# Computed mutations in an antibody Fv against a Nocardiopsis response regulator

The chemical problem at this site was one of contrasts. The target, a response regulator transcription factor from Nocardiopsis, presented a helix rich in acids (Glu17, Glu20, Asp21, Glu24) beside a loop of small, mostly nonpolar residues (Pro12, Pro13, Leu14, Cys15). Basic Lys63 and Arg80, flexible Gly65 and Pro82 lay around the edge. A binder had to answer the negative charge and also cover the greasy loop. Proteins of this class regulate gene transcription.

Nothing here was measured in a laboratory: the structures and the effects on binding are all computed.

Target sequence: MQTHPWSPYAGPPLCPEAVEDLTERELQVLLLVASGYSNREISRRMTVTERTVKAHITRIFEKLGVESRVQAALTFVVSRCPACSALVAHDRAAADTAREA

Starting Fv, heavy chain (HC) and light chain (LC): VH: EVQLQESGPSLVKPSQTLSLTCSVTGDSVTSGPWSWIRKFPGNKLEYMGYIGSSGTTNYHPSLKSRISITRDTSKNQHYLQLSSVTTEDTATYYCANIHSGYWGEGTLVTVSA VL: DIVLTQSPATLSVTPGDSVSLSCRASQSVRRILHWYQQKSHESPRLLIKYSDTLASGIPSRFSGSGSGTDFTLSINSVETEDFGMYFCQQRRYYPPTFGGGTKLEIK

Residues are numbered sequentially along each chain, not by an antibody scheme. In the starting model, HC lay mainly over the acidic helix, and LC reached the proline loop and Gly65.

1. The first round combined HC T56E + LC P96K. In the starting design, HC Thr56 (CDR-H2) packed on target Pro82, while LC Pro96 (CDR-L3) had no steady target contact. The pair was predicted to worsen binding greatly, and the starting design was kept. The model gave no trustworthy placement for either new side chain, so the contacts could not explain the loss or divide it between the two mutations.

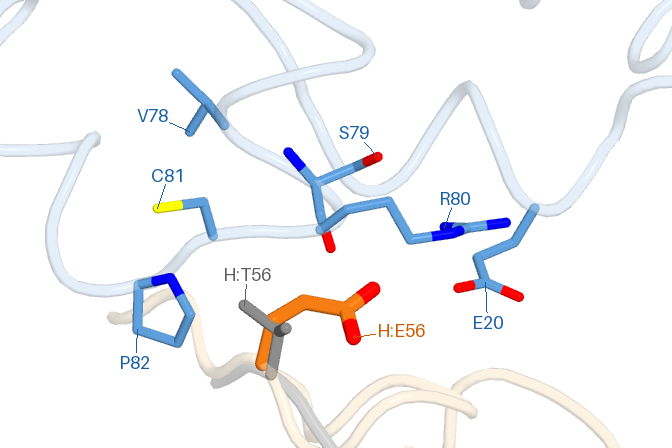
HC T56E, laid onto the earlier design's pose, near target Glu20, Arg80 and Pro82, with the old side chain gray, the new one orange and target residues blue. Throughout, dashed lines are the polar contacts of just the one model drawn; the text follows the consensus of the predictions, so the two can differ.

2. This round changed two neighbors in CDR-L3, LC Y93P + LC Y94I. Tyr93 had packed on target Pro12 and Pro13, and Tyr94 on Cys15. Given both mutations, the binder was expected to bind the target much worse, and neither was carried forward. No reliable new contacts emerged. Both changes removed an aromatic ring from the nonpolar loop, which may have mattered, but the round could not say which loss counted more.

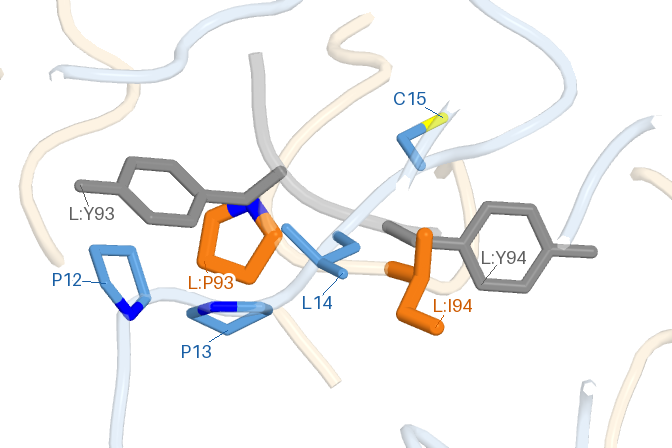
LC Y93P and Y94I beside target Pro12, Pro13, Leu14 and Cys15.

3. LC Y94E was tested alone, again replacing the tyrosine that packed on target Cys15. The variant was predicted to bind far less tightly than the best design so far, which stayed unchanged. The new side chain could not be placed with confidence. A likely reason is charge: glutamate brought a negative group close to target Glu17 and gave up the aromatic ring.

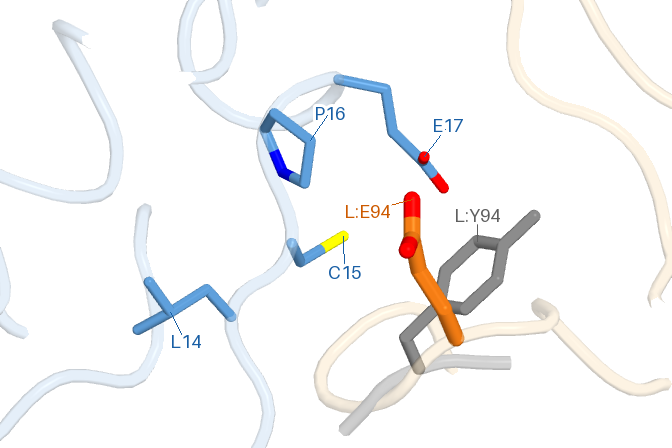
LC Y94E near target Leu14, Cys15, Pro16 and Glu17.

4. HC T56I + HC H99N paired a CDR-H2 mutation with one in CDR-H3. Thr56 had packed on target Pro82. His99 had hydrogen-bonded to both the side chain and the backbone of Glu17, and had packed on Glu17 and Asp21. The variant was predicted to bind about as well as the best design so far, and it was not adopted. Ile56 packed on Arg80 as well as Pro82, while Asn99 hydrogen-bonded to the backbone of Glu20 and packed on Asp21. Gains and losses may have balanced, though the two effects could not be separated.

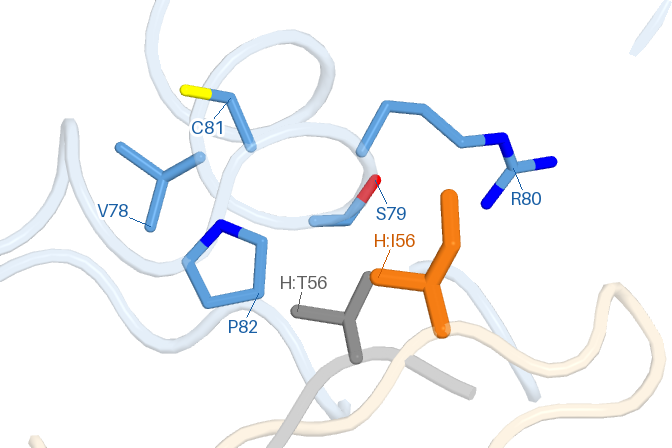
HC T56I near target Arg80 and Pro82.

5. LC P96K was then examined alone, at a position without a steady target contact. With it, the overall complex seemed much more loosely bound in the prediction, so proline was retained. The lysine had no dependable modelled position. This showed that P96K was enough by itself to bring a large predicted loss, leaving the part played by T56E in the first round unknown. The contacts did not reveal the cause.

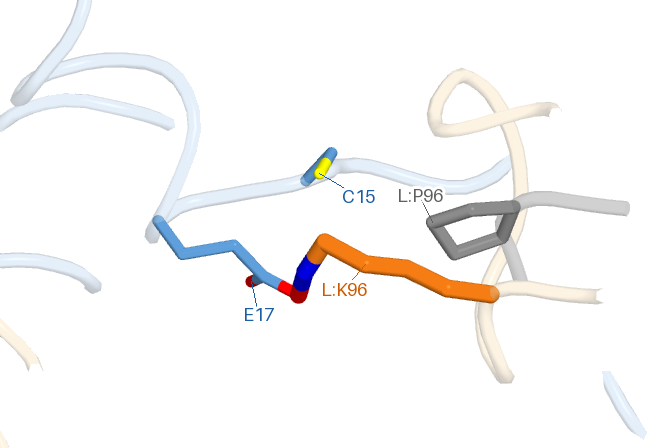
LC P96K, with target Cys15 and Glu17 drawn.

6. HC Y50H altered a CDR-H2 tyrosine that packed on target Glu17 and whose side chain hydrogen-bonded to that residue's backbone. Predicted target binding was greatly diminished, and Tyr50 stayed. No credible new contact could be assigned to the histidine. Its smaller ring, without tyrosine's hydroxyl, probably could not replace both interactions.

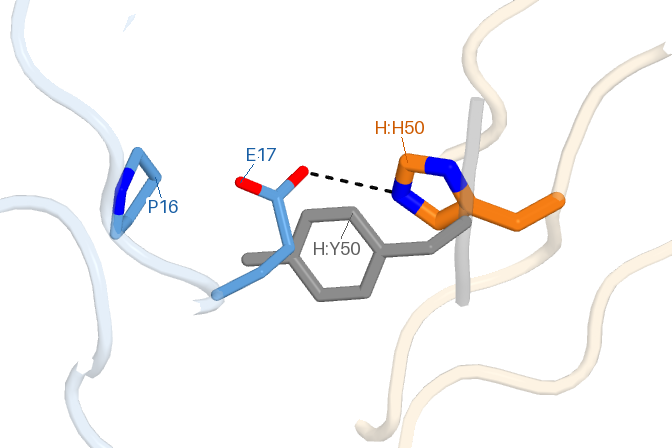
HC Y50H near target Pro16 and Glu17.

7. HC S53R placed a long, positively charged side chain in CDR-H2. Ser53 had hydrogen-bonded to target Glu20 through both its side chain and its backbone. The mutation was predicted to improve binding, and it was carried forward into a new best design. Arg53 formed a salt bridge with Glu20, and HC His99 now packed on Glu20 too. Opposite charges offer the simplest explanation for the gain.

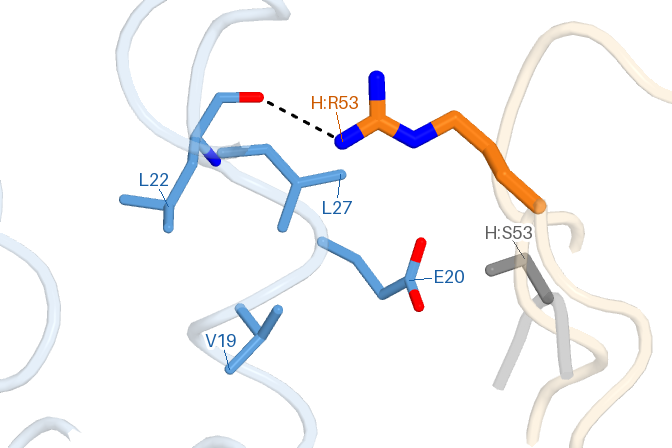
HC S53R near target Val19, Glu20, Leu22 and Leu27.

8. With Arg53 in place, HC S54P + LC Y93D were introduced together. Ser54 had made only slight contact with target Arg80, and Tyr93 had packed on Pro13. Given this pair, the binder was expected to bind the target worse, and both mutations were dropped. Yet Pro54 packed on Arg80 and Asp93 still packed on Pro13. The listed contacts therefore did not account for the decline, nor did they assign it to either mutation.

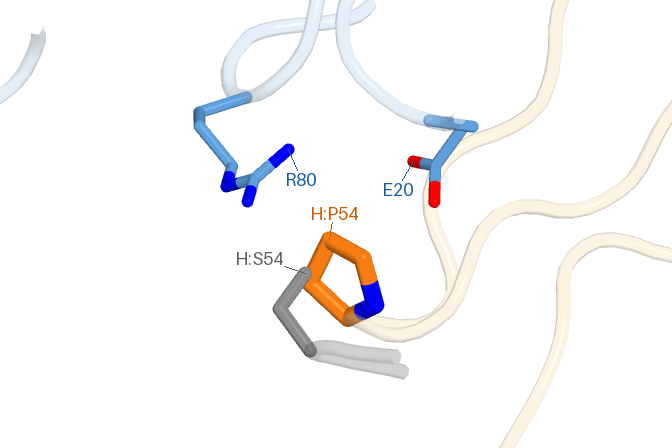
HC S54P near target Glu20 and Arg80.

9. HC N58V + HC H99L exchanged two polar residues for nonpolar ones. Asn58 had only grazed target Pro82; His99 had hydrogen-bonded to Glu17 and Asp21 and packed on both, as well as on Glu20. The variant was predicted to bind about as tightly as the best design so far, which was left unchanged. Val58 packed on Pro16, and Leu99 kept its packing on Glu20 and Asp21 without the hydrogen bonds. Contacts gained elsewhere, including a salt bridge from LC Arg30 to Glu67, may have compensated.

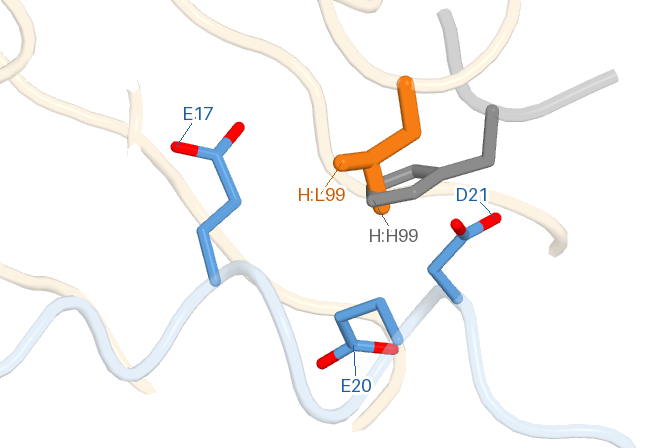
HC H99L near target Glu17, Glu20 and Asp21.

10. HC R53K + HC H99Y changed two residues facing the acidic helix. Arg53 had held a salt bridge with target Glu20, while His99 had hydrogen-bonded to Glu17 and Asp21 and packed on Glu17, Glu20 and Asp21. The variant was predicted to bind the target worse, so Arg53 and His99 remained. Lys53 made only a fleeting contact with Glu20, and Tyr99 hydrogen-bonded to Glu17 alone. Weaker engagement of the acids may explain the result, even though LC Arg31 gained a salt bridge with Glu62; the two mutations were not separated.

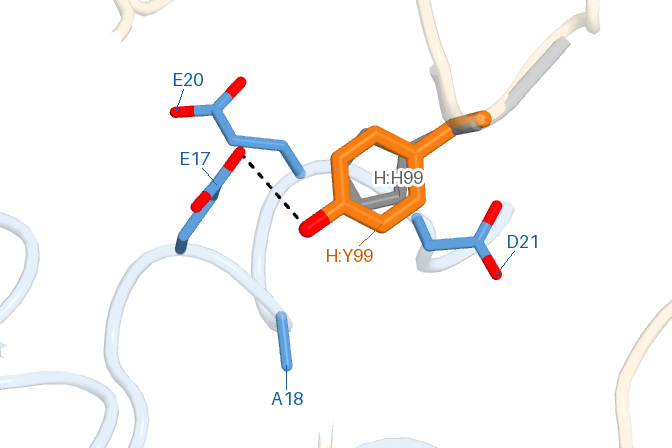
HC H99Y near target Glu17, Glu20 and Asp21.

11. HC S54F put an aromatic ring where Ser54 had lightly touched target Arg80. With it, the overall complex seemed more loosely bound in the prediction, and serine was kept. Phe54 packed on Arg80, and several contacts appeared elsewhere, including a hydrogen bond from HC Thr56 to the backbone of Ser79. The contact pattern thus looked richer, not poorer, and did not explain the loss.

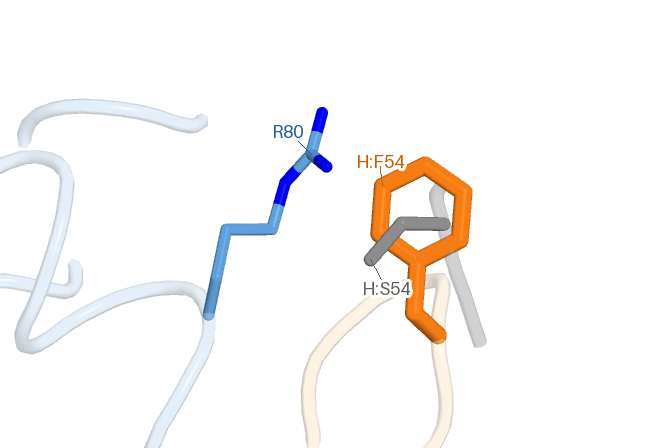
HC S54F beside target Arg80.

12. HC Y50H returned, now joined by HC I98Y in CDR-H3. Tyr50 and Ile98 had both packed on target Glu17. Predicted target binding was again greatly diminished, and the best design so far stood. Neither new side chain had a reliable placement. Since Y50H alone had already brought a large predicted loss, it could have been sufficient here; the effect of I98Y stayed unknown.

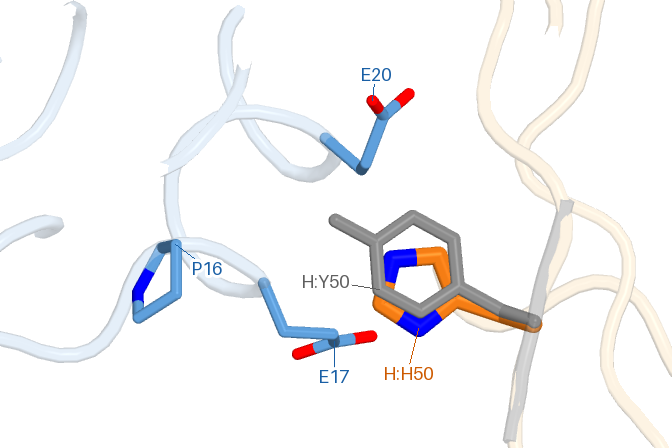
HC Y50H, laid onto the earlier design's pose, near target Pro16, Glu17 and Glu20.

13. LC R92G removed a long CDR-L3 side chain that had lightly touched target Pro13, Cys15 and Gly65. The mutation was predicted to worsen binding greatly, and Arg92 was retained. No confident new arrangement was obtained. Glycine has no side chain with which to replace even those light contacts, although their modest extent hardly accounted for so large a drop.

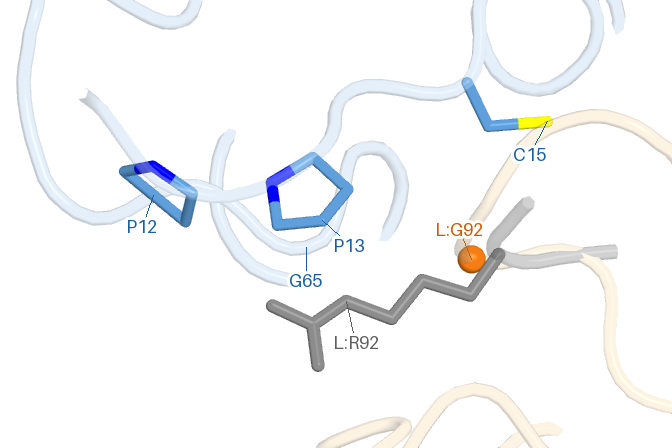
LC R92G near target Pro12, Pro13, Cys15 and Gly65.

14. LC R30L + LC I32L altered two CDR-L1 positions. Arg30 had lightly touched target Gly65 and Val66; Ile32 had done the same with Glu62, Lys63, Leu64 and Gly65. Given both leucines, the binder was expected to bind the target better, and the pair was carried forward into a new best design. Leu30 and Leu32 both packed on Gly65. Nonpolar side chains probably suited this uncharged patch, but the gain belonged to the pair, not to either one alone.

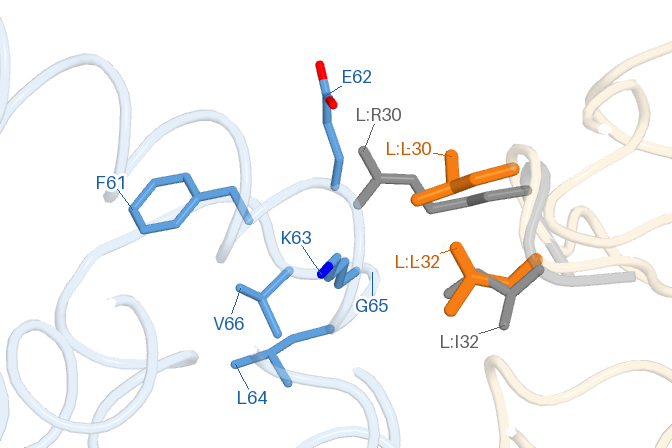
LC R30L and I32L near target Glu62, Lys63, Leu64, Gly65 and Val66.

15. LC R31K made a conservative change between those leucines, at a residue without a steady target contact. The variant was predicted to bind about as well as the best design so far, and it was not adopted. Lys31 also lacked a steady contact. Preserved positive charge and distance from the target both fit the neutral result.

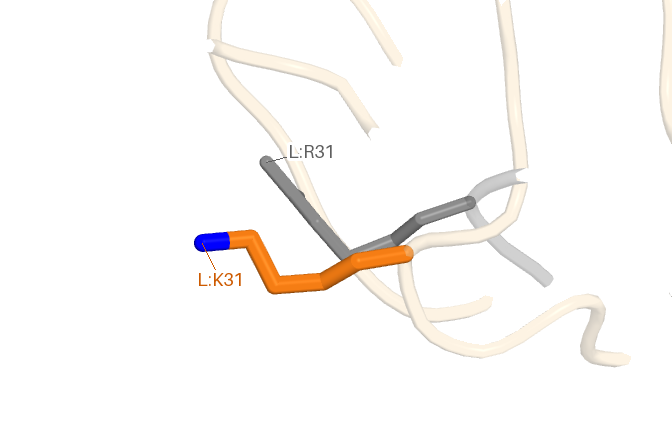
LC R31K, with no target residue close enough to be drawn.

16. LC R92L + LC Y94I replaced two CDR-L3 residues. Arg92 had lightly touched target Pro12, Pro13, Leu14, Cys15 and Gly65, while Tyr94 had packed on Cys15 and Pro16. The variant was predicted to bind the target far worse, and both original residues stayed. The new contacts could not be modelled reliably. Loss of the tyrosine ring may have contributed, but the round did not isolate it from the loss of arginine.

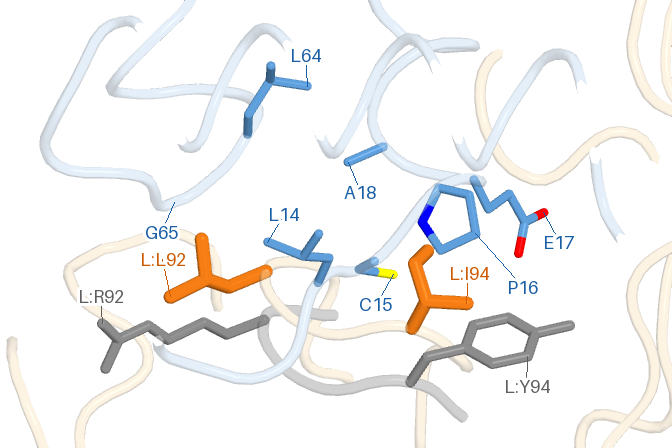
LC R92L and Y94I, laid onto the earlier design's pose, near target Cys15, Pro16, Glu17 and Gly65.

17. HC P33S changed a CDR-H1 proline that packed on target Glu20. With it, the overall complex seemed more tightly bound in the prediction, and the mutation was carried forward. Ser33 still packed on Glu20 and added a hydrogen bond to it. HC Ile98 also packed on Glu20, while His99 shifted from Glu17 toward hydrogen bonds with Asp21. One hydrogen bond from Arg53 to the backbone of Glu20 was lost. A small polar side chain probably suited the acid better than proline, whose side chain cannot hydrogen-bond.

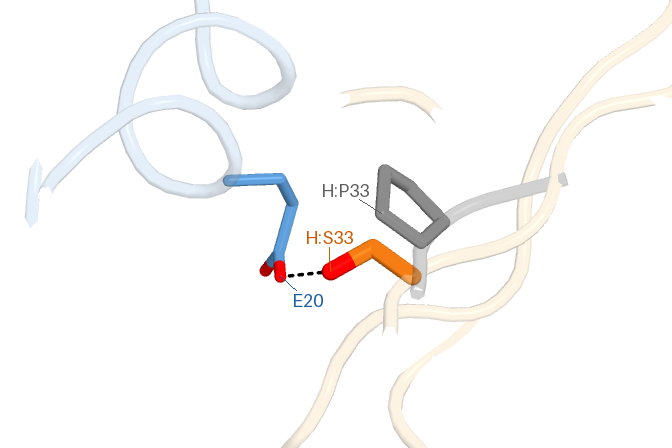
HC P33S beside target Glu20.

The overall best design was therefore the last one, carrying HC P33S + HC S53R + LC R30L + LC I32L. It was predicted to bind far better than the starting Fv, with moderate confidence in its modelled interface.

Final Fv, heavy chain and light chain: VH: EVQLQESGPSLVKPSQTLSLTCSVTGDSVTSGSWSWIRKFPGNKLEYMGYIGRSGTTNYHPSLKSRISITRDTSKNQHYLQLSSVTTEDTATYYCANIHSGYWGEGTLVTVSA VL: DIVLTQSPATLSVTPGDSVSLSCRASQSVLRLLHWYQQKSHESPRLLIKYSDTLASGIPSRFSGSGSGTDFTLSINSVETEDFGMYFCQQRRYYPPTFGGGTKLEIK

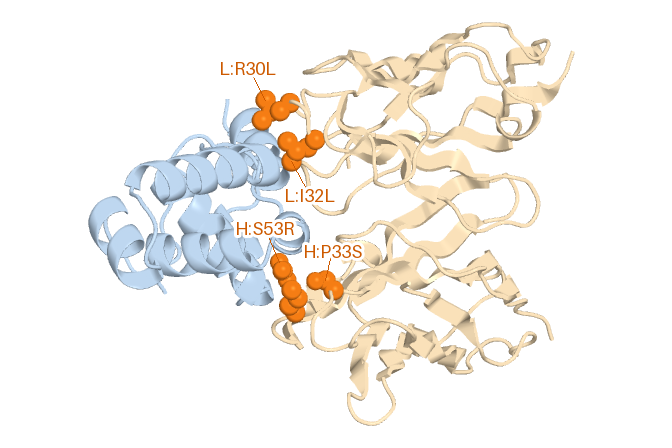
The whole final complex, with the target pale blue, the binder pale orange and the side chains that differ from the start shown as orange spheres.

What this target wants from a binder, as far as the predictions go, is a heavy chain that answers its acidic helix. They favor arginine at HC 53 for its salt bridge with Glu20, and a small hydroxyl side chain at HC 33 for the same acid. Tyrosine at HC 50 should be kept, since histidine brought a large predicted loss both alone and in combination. HC 99 appeared more tolerant: asparagine and leucine appeared in neutral pairs, and tyrosine in a worse one, so no single preference was established.

On the light chain, the predictions favor nonpolar leucines at LC 30 and 32 near Gly65, credited as a pair. They also favor keeping Tyr94 against the Cys15 region, where glutamate alone did badly and isoleucine fared no better in two combinations. Arg92 should stay, as glycine was very unfavorable alone, and so should Pro96, where lysine was costly for reasons the contacts did not show. Tyr93 is a sensible choice beside the prolines, though its replacements were tested only in combination.

Bulk at HC 54 is best avoided: phenylalanine was predicted to be worse despite packing on Arg80, and proline appeared in a worse pair. The broader lesson is that extra contacts did not guarantee a better prediction. Matching charge at Glu20 and preserving the key tyrosines were the better guides.